User: The target is the DUF7674 domain-containing protein from Deminuibacter soli.

Target sequence: MNQYEVPALLADELPAIGAELKMVKSFGNVLGSVRIFTEYTNKMVAIHQLEMVKHCMCLAEQLYVKGNNLTRNAIENVFVYAISSMRCCCSKGEWQHIQSQMPVTLHSLYVQQVLKSGL

Starting nanobody, numbered sequentially along the chain: QVQLVESGGGLVQSGDSLRLSCTASGRISGLYIMGWYRQAPGKRRELVADIIKDVNKDYADSVKGRFTISRDNTKDTVYLQMNSLKPEDTAVYYCNAVDIPFFKDYWGKGTQVTVSS

In silico complex, binder last:
């Protein structure tokens, strides 16, 4: 998956952020695309749209597995970092549900970040 | 509150090089995406390059192979090395930082780069 395919996939799967993704699509900017995607995902956590959060986490897994090093690093450093920081904004039950829905690779990245933070 | 100060702009000839600097002041903790944007007269502000940590760098197609973004963590400074400058690179260049996870943007005031033919 090249740098232009990242914003295209996200726009196809998440029409709500399509307009914002057009602003970065012409450059194939992966960090900008993942930022827009992550900000959307965090909004969905905040308004308790948990099925959409699950969909977003599945998309992040797909980007990580199929992406190049730039994309994988963006998913780890932007997406997973930002989602794990939302723990303090969730109830215990809601966070346990979100964590249980994480795909395998994302969950591994999340656990590694938790171990480094001493949580 | 983060404040960003750009320097290194100026008037140069086609084919010349410049190095822009952006120094962050205030408390910078956690993880930031840092980047350079530019705006030419009558055009929209466009991304030139961005970086997260010291290694994850991305560039606009129009500057690939000519421009290099880098970061000095000891001085909270990001650089843009601009080689083989062209008249179409003429713009005001803005430094940007985005905190994670809150995604708040911080912008510098900009520095003028003018490339004469």

Model: Every structure and outcome here comes from a prediction of the interface, not from measured binding.

User: What does L to Q at position 31 of the binder do?

Model: The modelled interface deteriorates sharply. This CDR1 leucine rests against target N77 and Y81, and with glutamine the binder has no reliable placement. A polar amide may be a poor substitute beside the aromatic ring. The starting design remains the reference, the best so far.

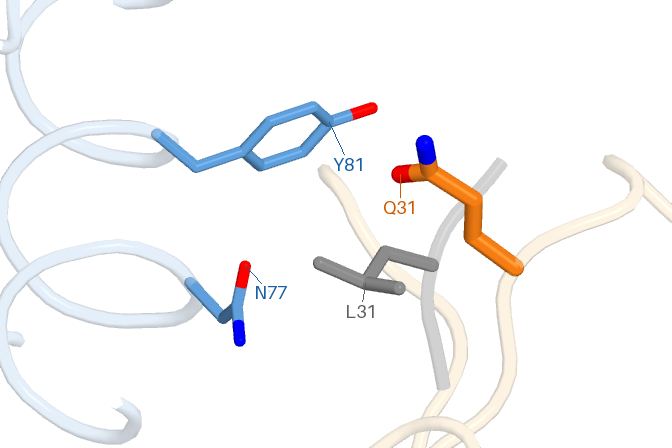
L to Q at position 31, overlaid on the earlier pose, with the old side chain gray, the new one orange, and target N77 and Y81 blue. These views use one predicted model apiece and draw its polar contacts as dashes; the description keeps to bonds found in a majority of the models.

User: And I to F at position 100?

Model: It ranks far lower. In CDR3, I100 fits against target V78, Y81 and A82, whereas the variant finds no convincing pose. Both residues are hydrophobic, so the ring's size or shape is the likely problem.

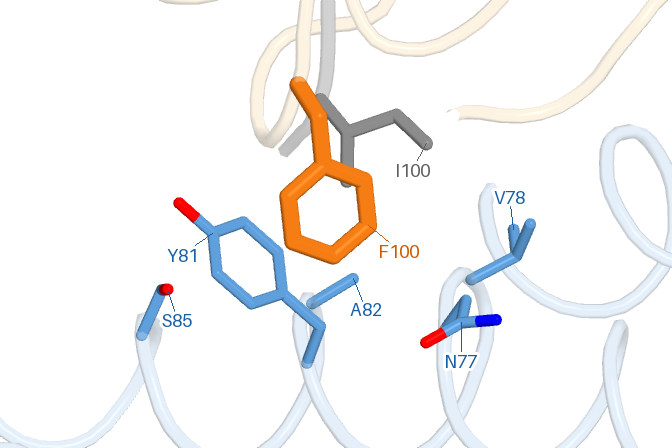
I to F at position 100, overlaid near target V78, Y81 and A82.

User: What about G to D at position 30?

Model: This is predicted to be severely damaging. G30 in CDR1 only grazes target Y81, yet aspartate leaves the docking uncertain. Added bulk, charge or reduced backbone freedom could be responsible.

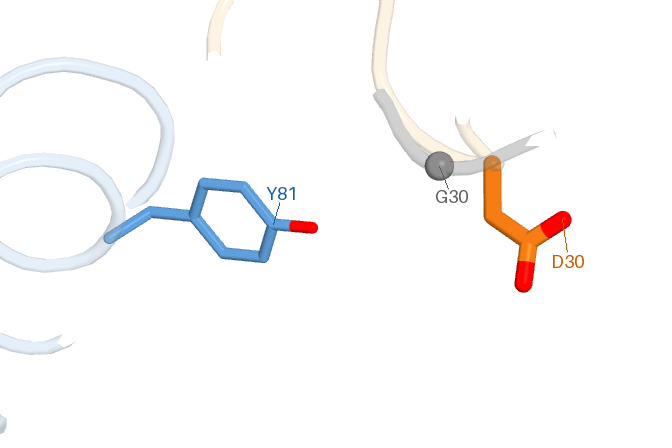
G to D at position 30, overlaid beside target Y81.

User: How does N to S at position 56 fare?

Model: The modelled interface improves, and this becomes the reference. N56 in CDR2 leans on target N73, while serine lightly brushes target L31, L70 and N73. The smaller side chain may let the loop settle more comfortably.

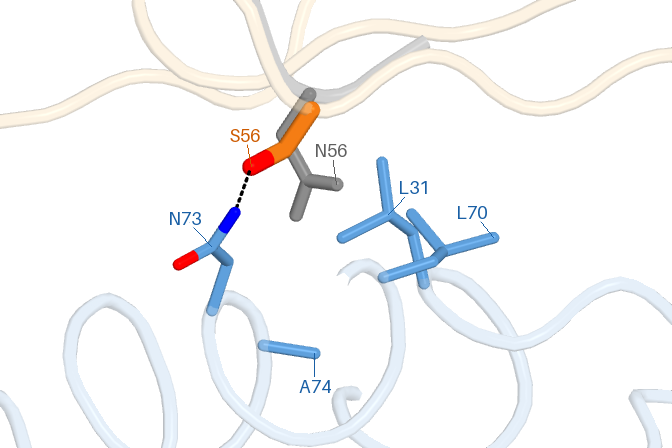
N to S at position 56, with target L31, L70, N73 and A74.

User: What happens with G to S at position 30?

Model: It ranks far below the reference. Glycine's faint contact with target Y81 again gives way to an uncertain pose. Since even a small, neutral replacement fares badly, CDR1 probably depends on glycine's flexibility or lack of a side chain.

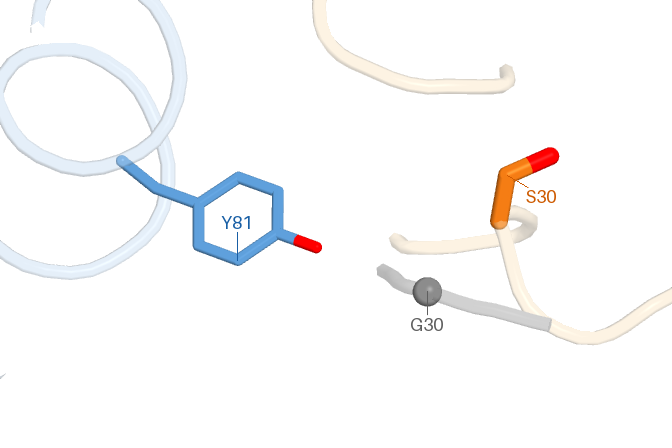
G to S at position 30, overlaid beside target Y81.

User: And K to Y at position 57?

Model: The mutation is predicted to be tolerated, but brings no gain and is not kept. Either CDR2 side chain just skims target L70. Binder D58 gains a hydrogen bond to the backbone of target L31 but leaves target L70, and binder D50 and D58 lose their bonds to target N29. These shifts may offset each other.

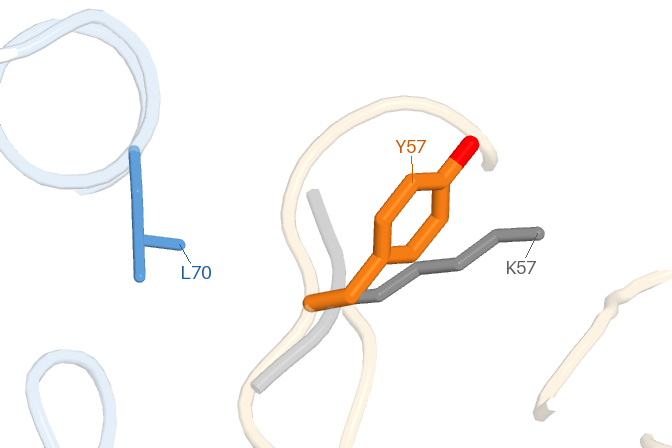
K to Y at position 57, with target L70.

User: What does D to E at position 58 do?

Model: It ranks higher and is carried forward. In CDR2, D58 hydrogen-bonds to target N29 and the V30 backbone. Glutamate bonds to the backbones of both target V30 and L31, while still lying against N29 and L70, so its extra reach seems useful. Elsewhere, binder I33 meets target L31, while binder D50 loses its bond to target N29 and binder I100 leaves target A82.

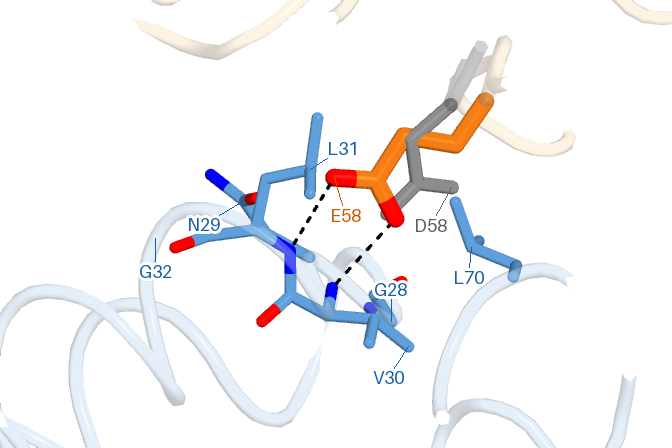
D to E at position 58, with target N29, V30, L31 and L70.

User: What about I to L at position 33 together with E to D at position 58?

Model: The modelled interface deteriorates greatly. The reference has CDR1's I33 against target L31 and binder E58 bonded to the target backbone, but the variant cannot be placed reliably. Both mutations may contribute. It differs from the round 4 design only by leucine at 33, however, which suggests that side-chain branching matters there.

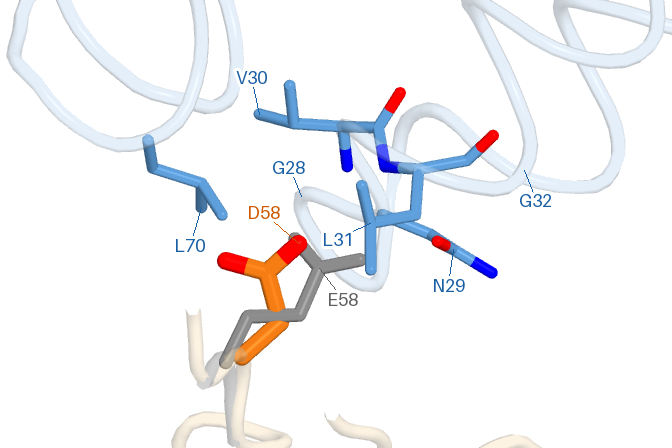
E to D at position 58, overlaid near target N29, V30, L31 and L70.

User: How does K to R at position 53 compare?

Model: It ranks about level, so lysine stays. Arginine in this CDR2 position still hydrogen-bonds to target N77, though it packs less closely, and binder I33 slips off target L31. Either long, basic side chain seems adequate.

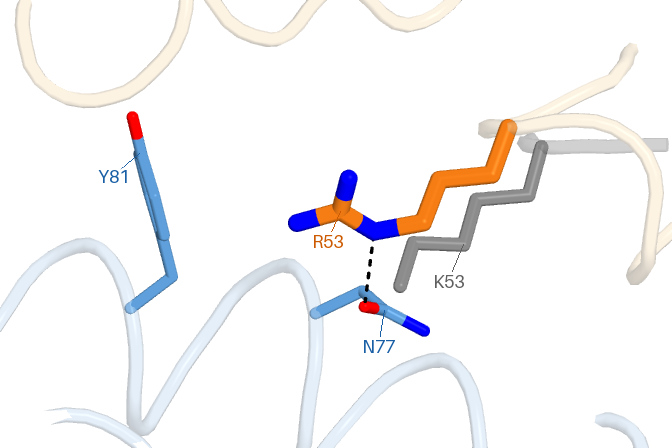
K to R at position 53, with target N77 and Y81.

User: And I to M at position 33 with F to H at position 103?

Model: Together they are predicted to be highly damaging. In the reference, binder I33 touches target L31, while F103 in CDR3 spans target R35, T38, E39, V78 and A82. The variant has no dependable pose. A smaller, more polar ring may cover that patch poorly, but its effect cannot be separated from methionine's.

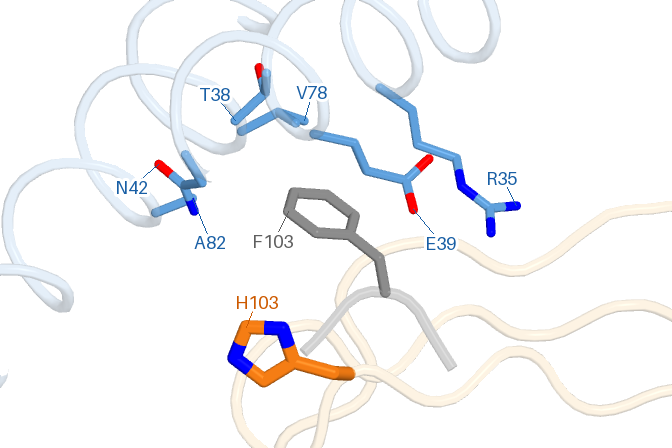
F to H at position 103, overlaid near target R35, T38, E39, V78 and A82.

User: What comes of D to I at position 50?

Model: It ranks lower. Both CDR2 residues contact target L31, but their neighbours rearrange. Binder L31 and I33 lose their packing, while binder Y32 picks up target N77 and Y81, and binder I52 reaches target V78. The branched, nonpolar replacement may disturb how CDR1 sits.

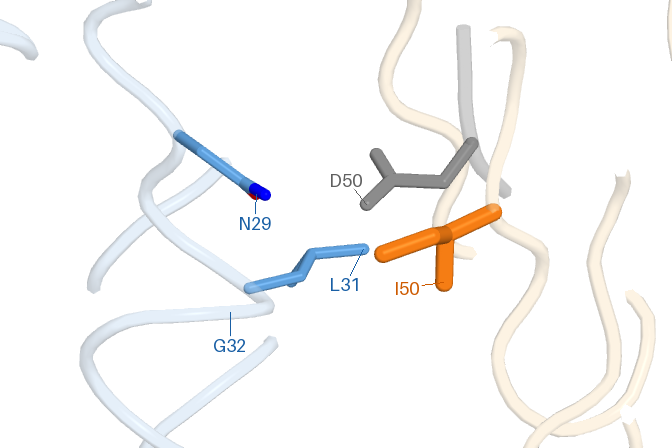
D to I at position 50, with target N29, L31 and G32.

User: What about D to N at position 105?

Model: The modelled interface deteriorates. D105 in CDR3 forms a salt bridge with target R35, which asparagine hardly touches. The backbone of binder F103 also loses its hydrogen bond to that arginine. New packing on target V78 and A82 apparently cannot make up for the missing charge.

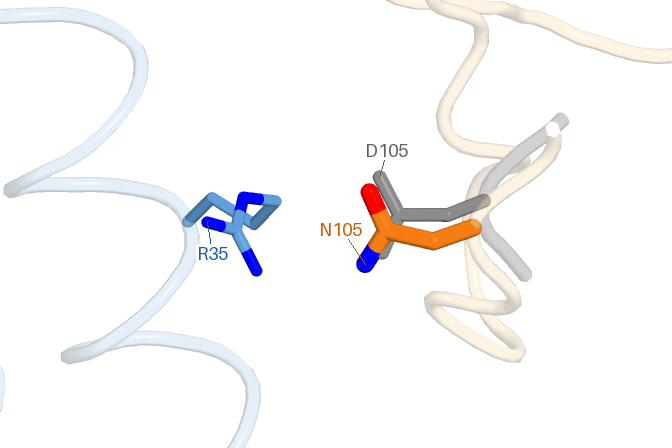
D to N at position 105, with target R35.

User: And Y to I at position 32?

Model: This is predicted to be advantageous and joins the reference. Y32 in CDR1 has no stable target contact, whereas isoleucine sits against target N77. Binder I33 gains target V78, and binder I52 gains target N73 and A74. In exchange, binder L31 leaves target N77 and Y81, and binder E58 stops packing against target L31. The smaller residue may let both loops fit the helical surface better.

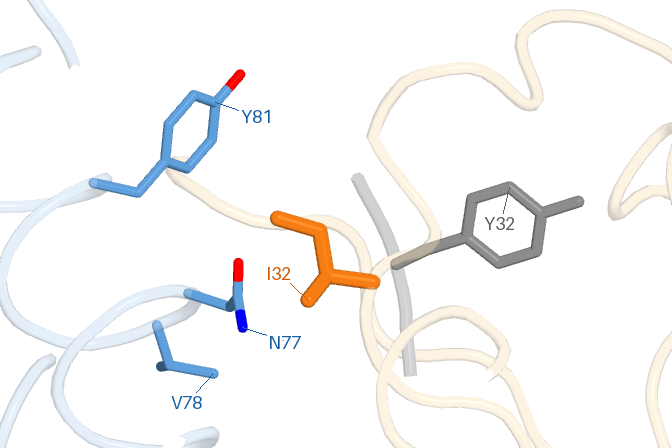
Y to I at position 32, with target N77, V78 and Y81.

User: How about K to A at position 57 plus F to L at position 102?

Model: The pair ranks higher, and both are kept. Binder position 57 still only brushes target L70, and position 102 in CDR3 makes no lasting contact before or after. Binder E58 regains its packing against target L31, but the contacts do not reveal which mutation helps.

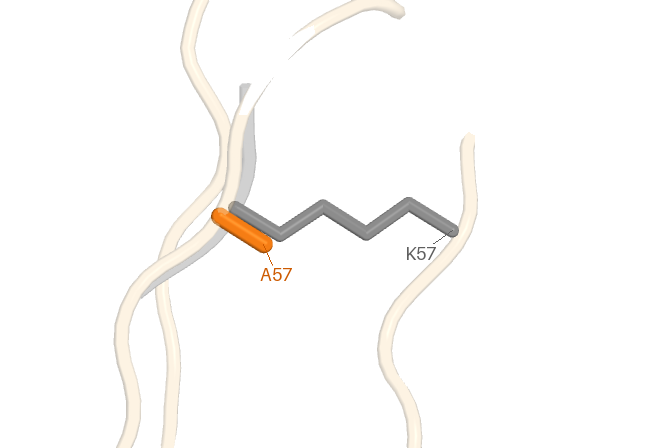
K to A at position 57, with no target residue close enough to be drawn.

User: What does I to W at position 33 do?

Model: It is predicted to be damaging. Tryptophan keeps the contact with target L31 but trades target V78 for R35. Binder I52 loses target N73 and A74, binder E46 loses target F27, and binder K53 approaches the like-charged target K116. The bulky ring probably shifts the whole binder.

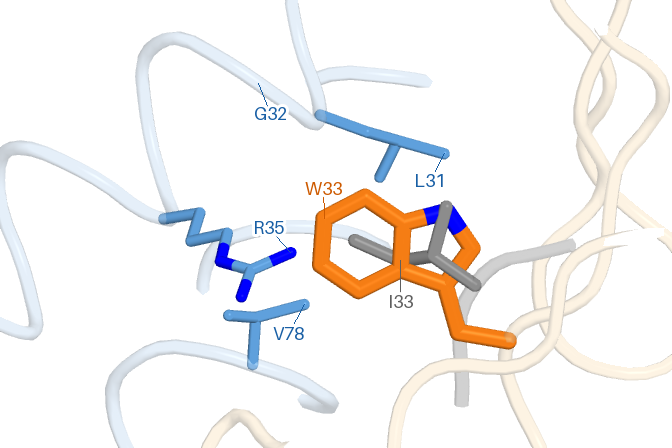
I to W at position 33, with target L31, G32, R35 and V78.

User: And E to K at position 58?

Model: It ranks far lower. Glutamate accepts hydrogen bonds from the backbone of target V30 and L31, and with lysine no credible pose emerges. A positively charged amine cannot accept those bonds, which likely explains the drop.

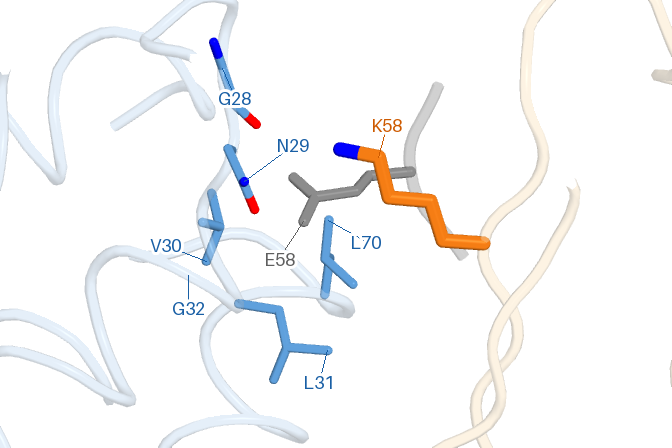
E to K at position 58, overlaid near target N29, V30, L31 and L70.

User: What about E to L at position 58?

Model: The modelled interface deteriorates steeply. Leucine still lies against target N29 and L70, but the backbone bonds vanish. Binder E46 also leaves target F27, while binder I32 gains target Y81. Packing alone appears insufficient at position 58.

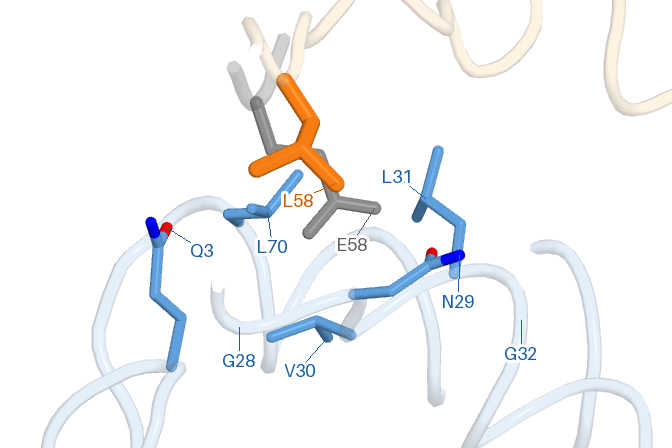
E to L at position 58, with target N29, V30, L31 and L70.

User: How does K to R at position 53 fare on the current reference?

Model: The ranking is essentially unchanged, and lysine is retained. Both residues rest against target N77. Arginine adds a hydrogen bond to it, without evident benefit.

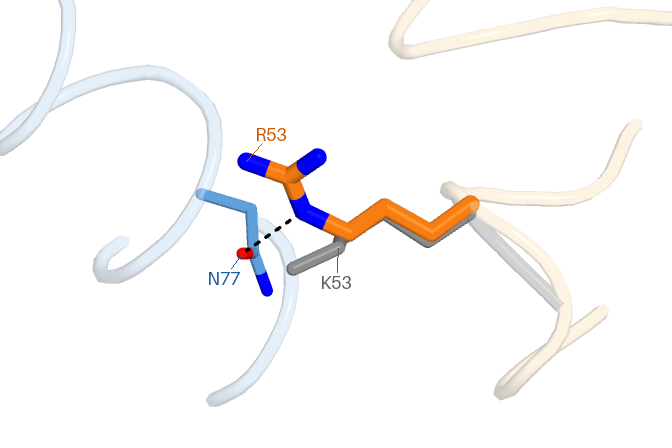
K to R at position 53, with target N77.

User: Which design is best overall, and what does this target want from a binder?

Model: The round 14 design is best, ranking far above the start with a confidently predicted interface. It carries Y to I at position 32, N to S at position 56, K to A at position 57, D to E at position 58 and F to L at position 102.

Its sequence: QVQLVESGGGLVQSGDSLRLSCTASGRISGLIIMGWYRQAPGKRRELVADIIKDVSAEYADSVKGRFTISRDNTKDTVYLQMNSLKPEDTAVYYCNAVDIPLFKDYWGKGTQVTVSS

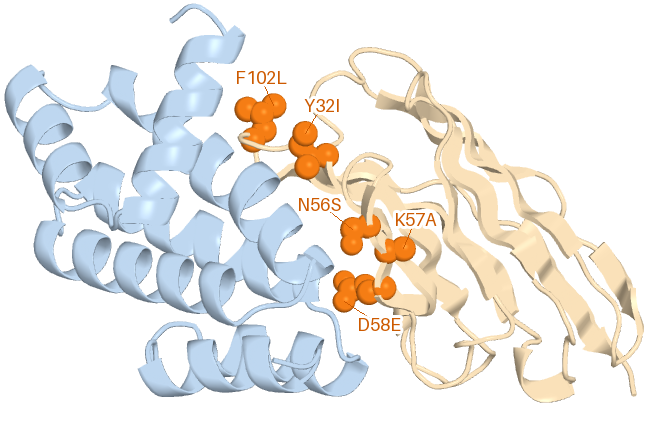
The final complex, with the target pale blue, the binder pale orange and the side chains that differ from the start as orange spheres.

The predictions favor two acidic anchors on the binder: E58, long enough to reach the backbone of target V30 and L31, and D105, paired with target R35. They also favor closely fitted hydrophobic side chains, with binder I32, I33, I52 and I100 covering the patch around target L31, N77, V78 and Y81. Binder F103 lies against target T38, E39, N42 and A82, though its contribution is never tested alone.

Elsewhere on the binder, they favor glycine at 30 and a small serine at 56, and accept lysine or arginine at 53. They argue against removing either acidic anchor, placing large rings at 33 or 100, or introducing glutamine at 31 or isoleucine at 50.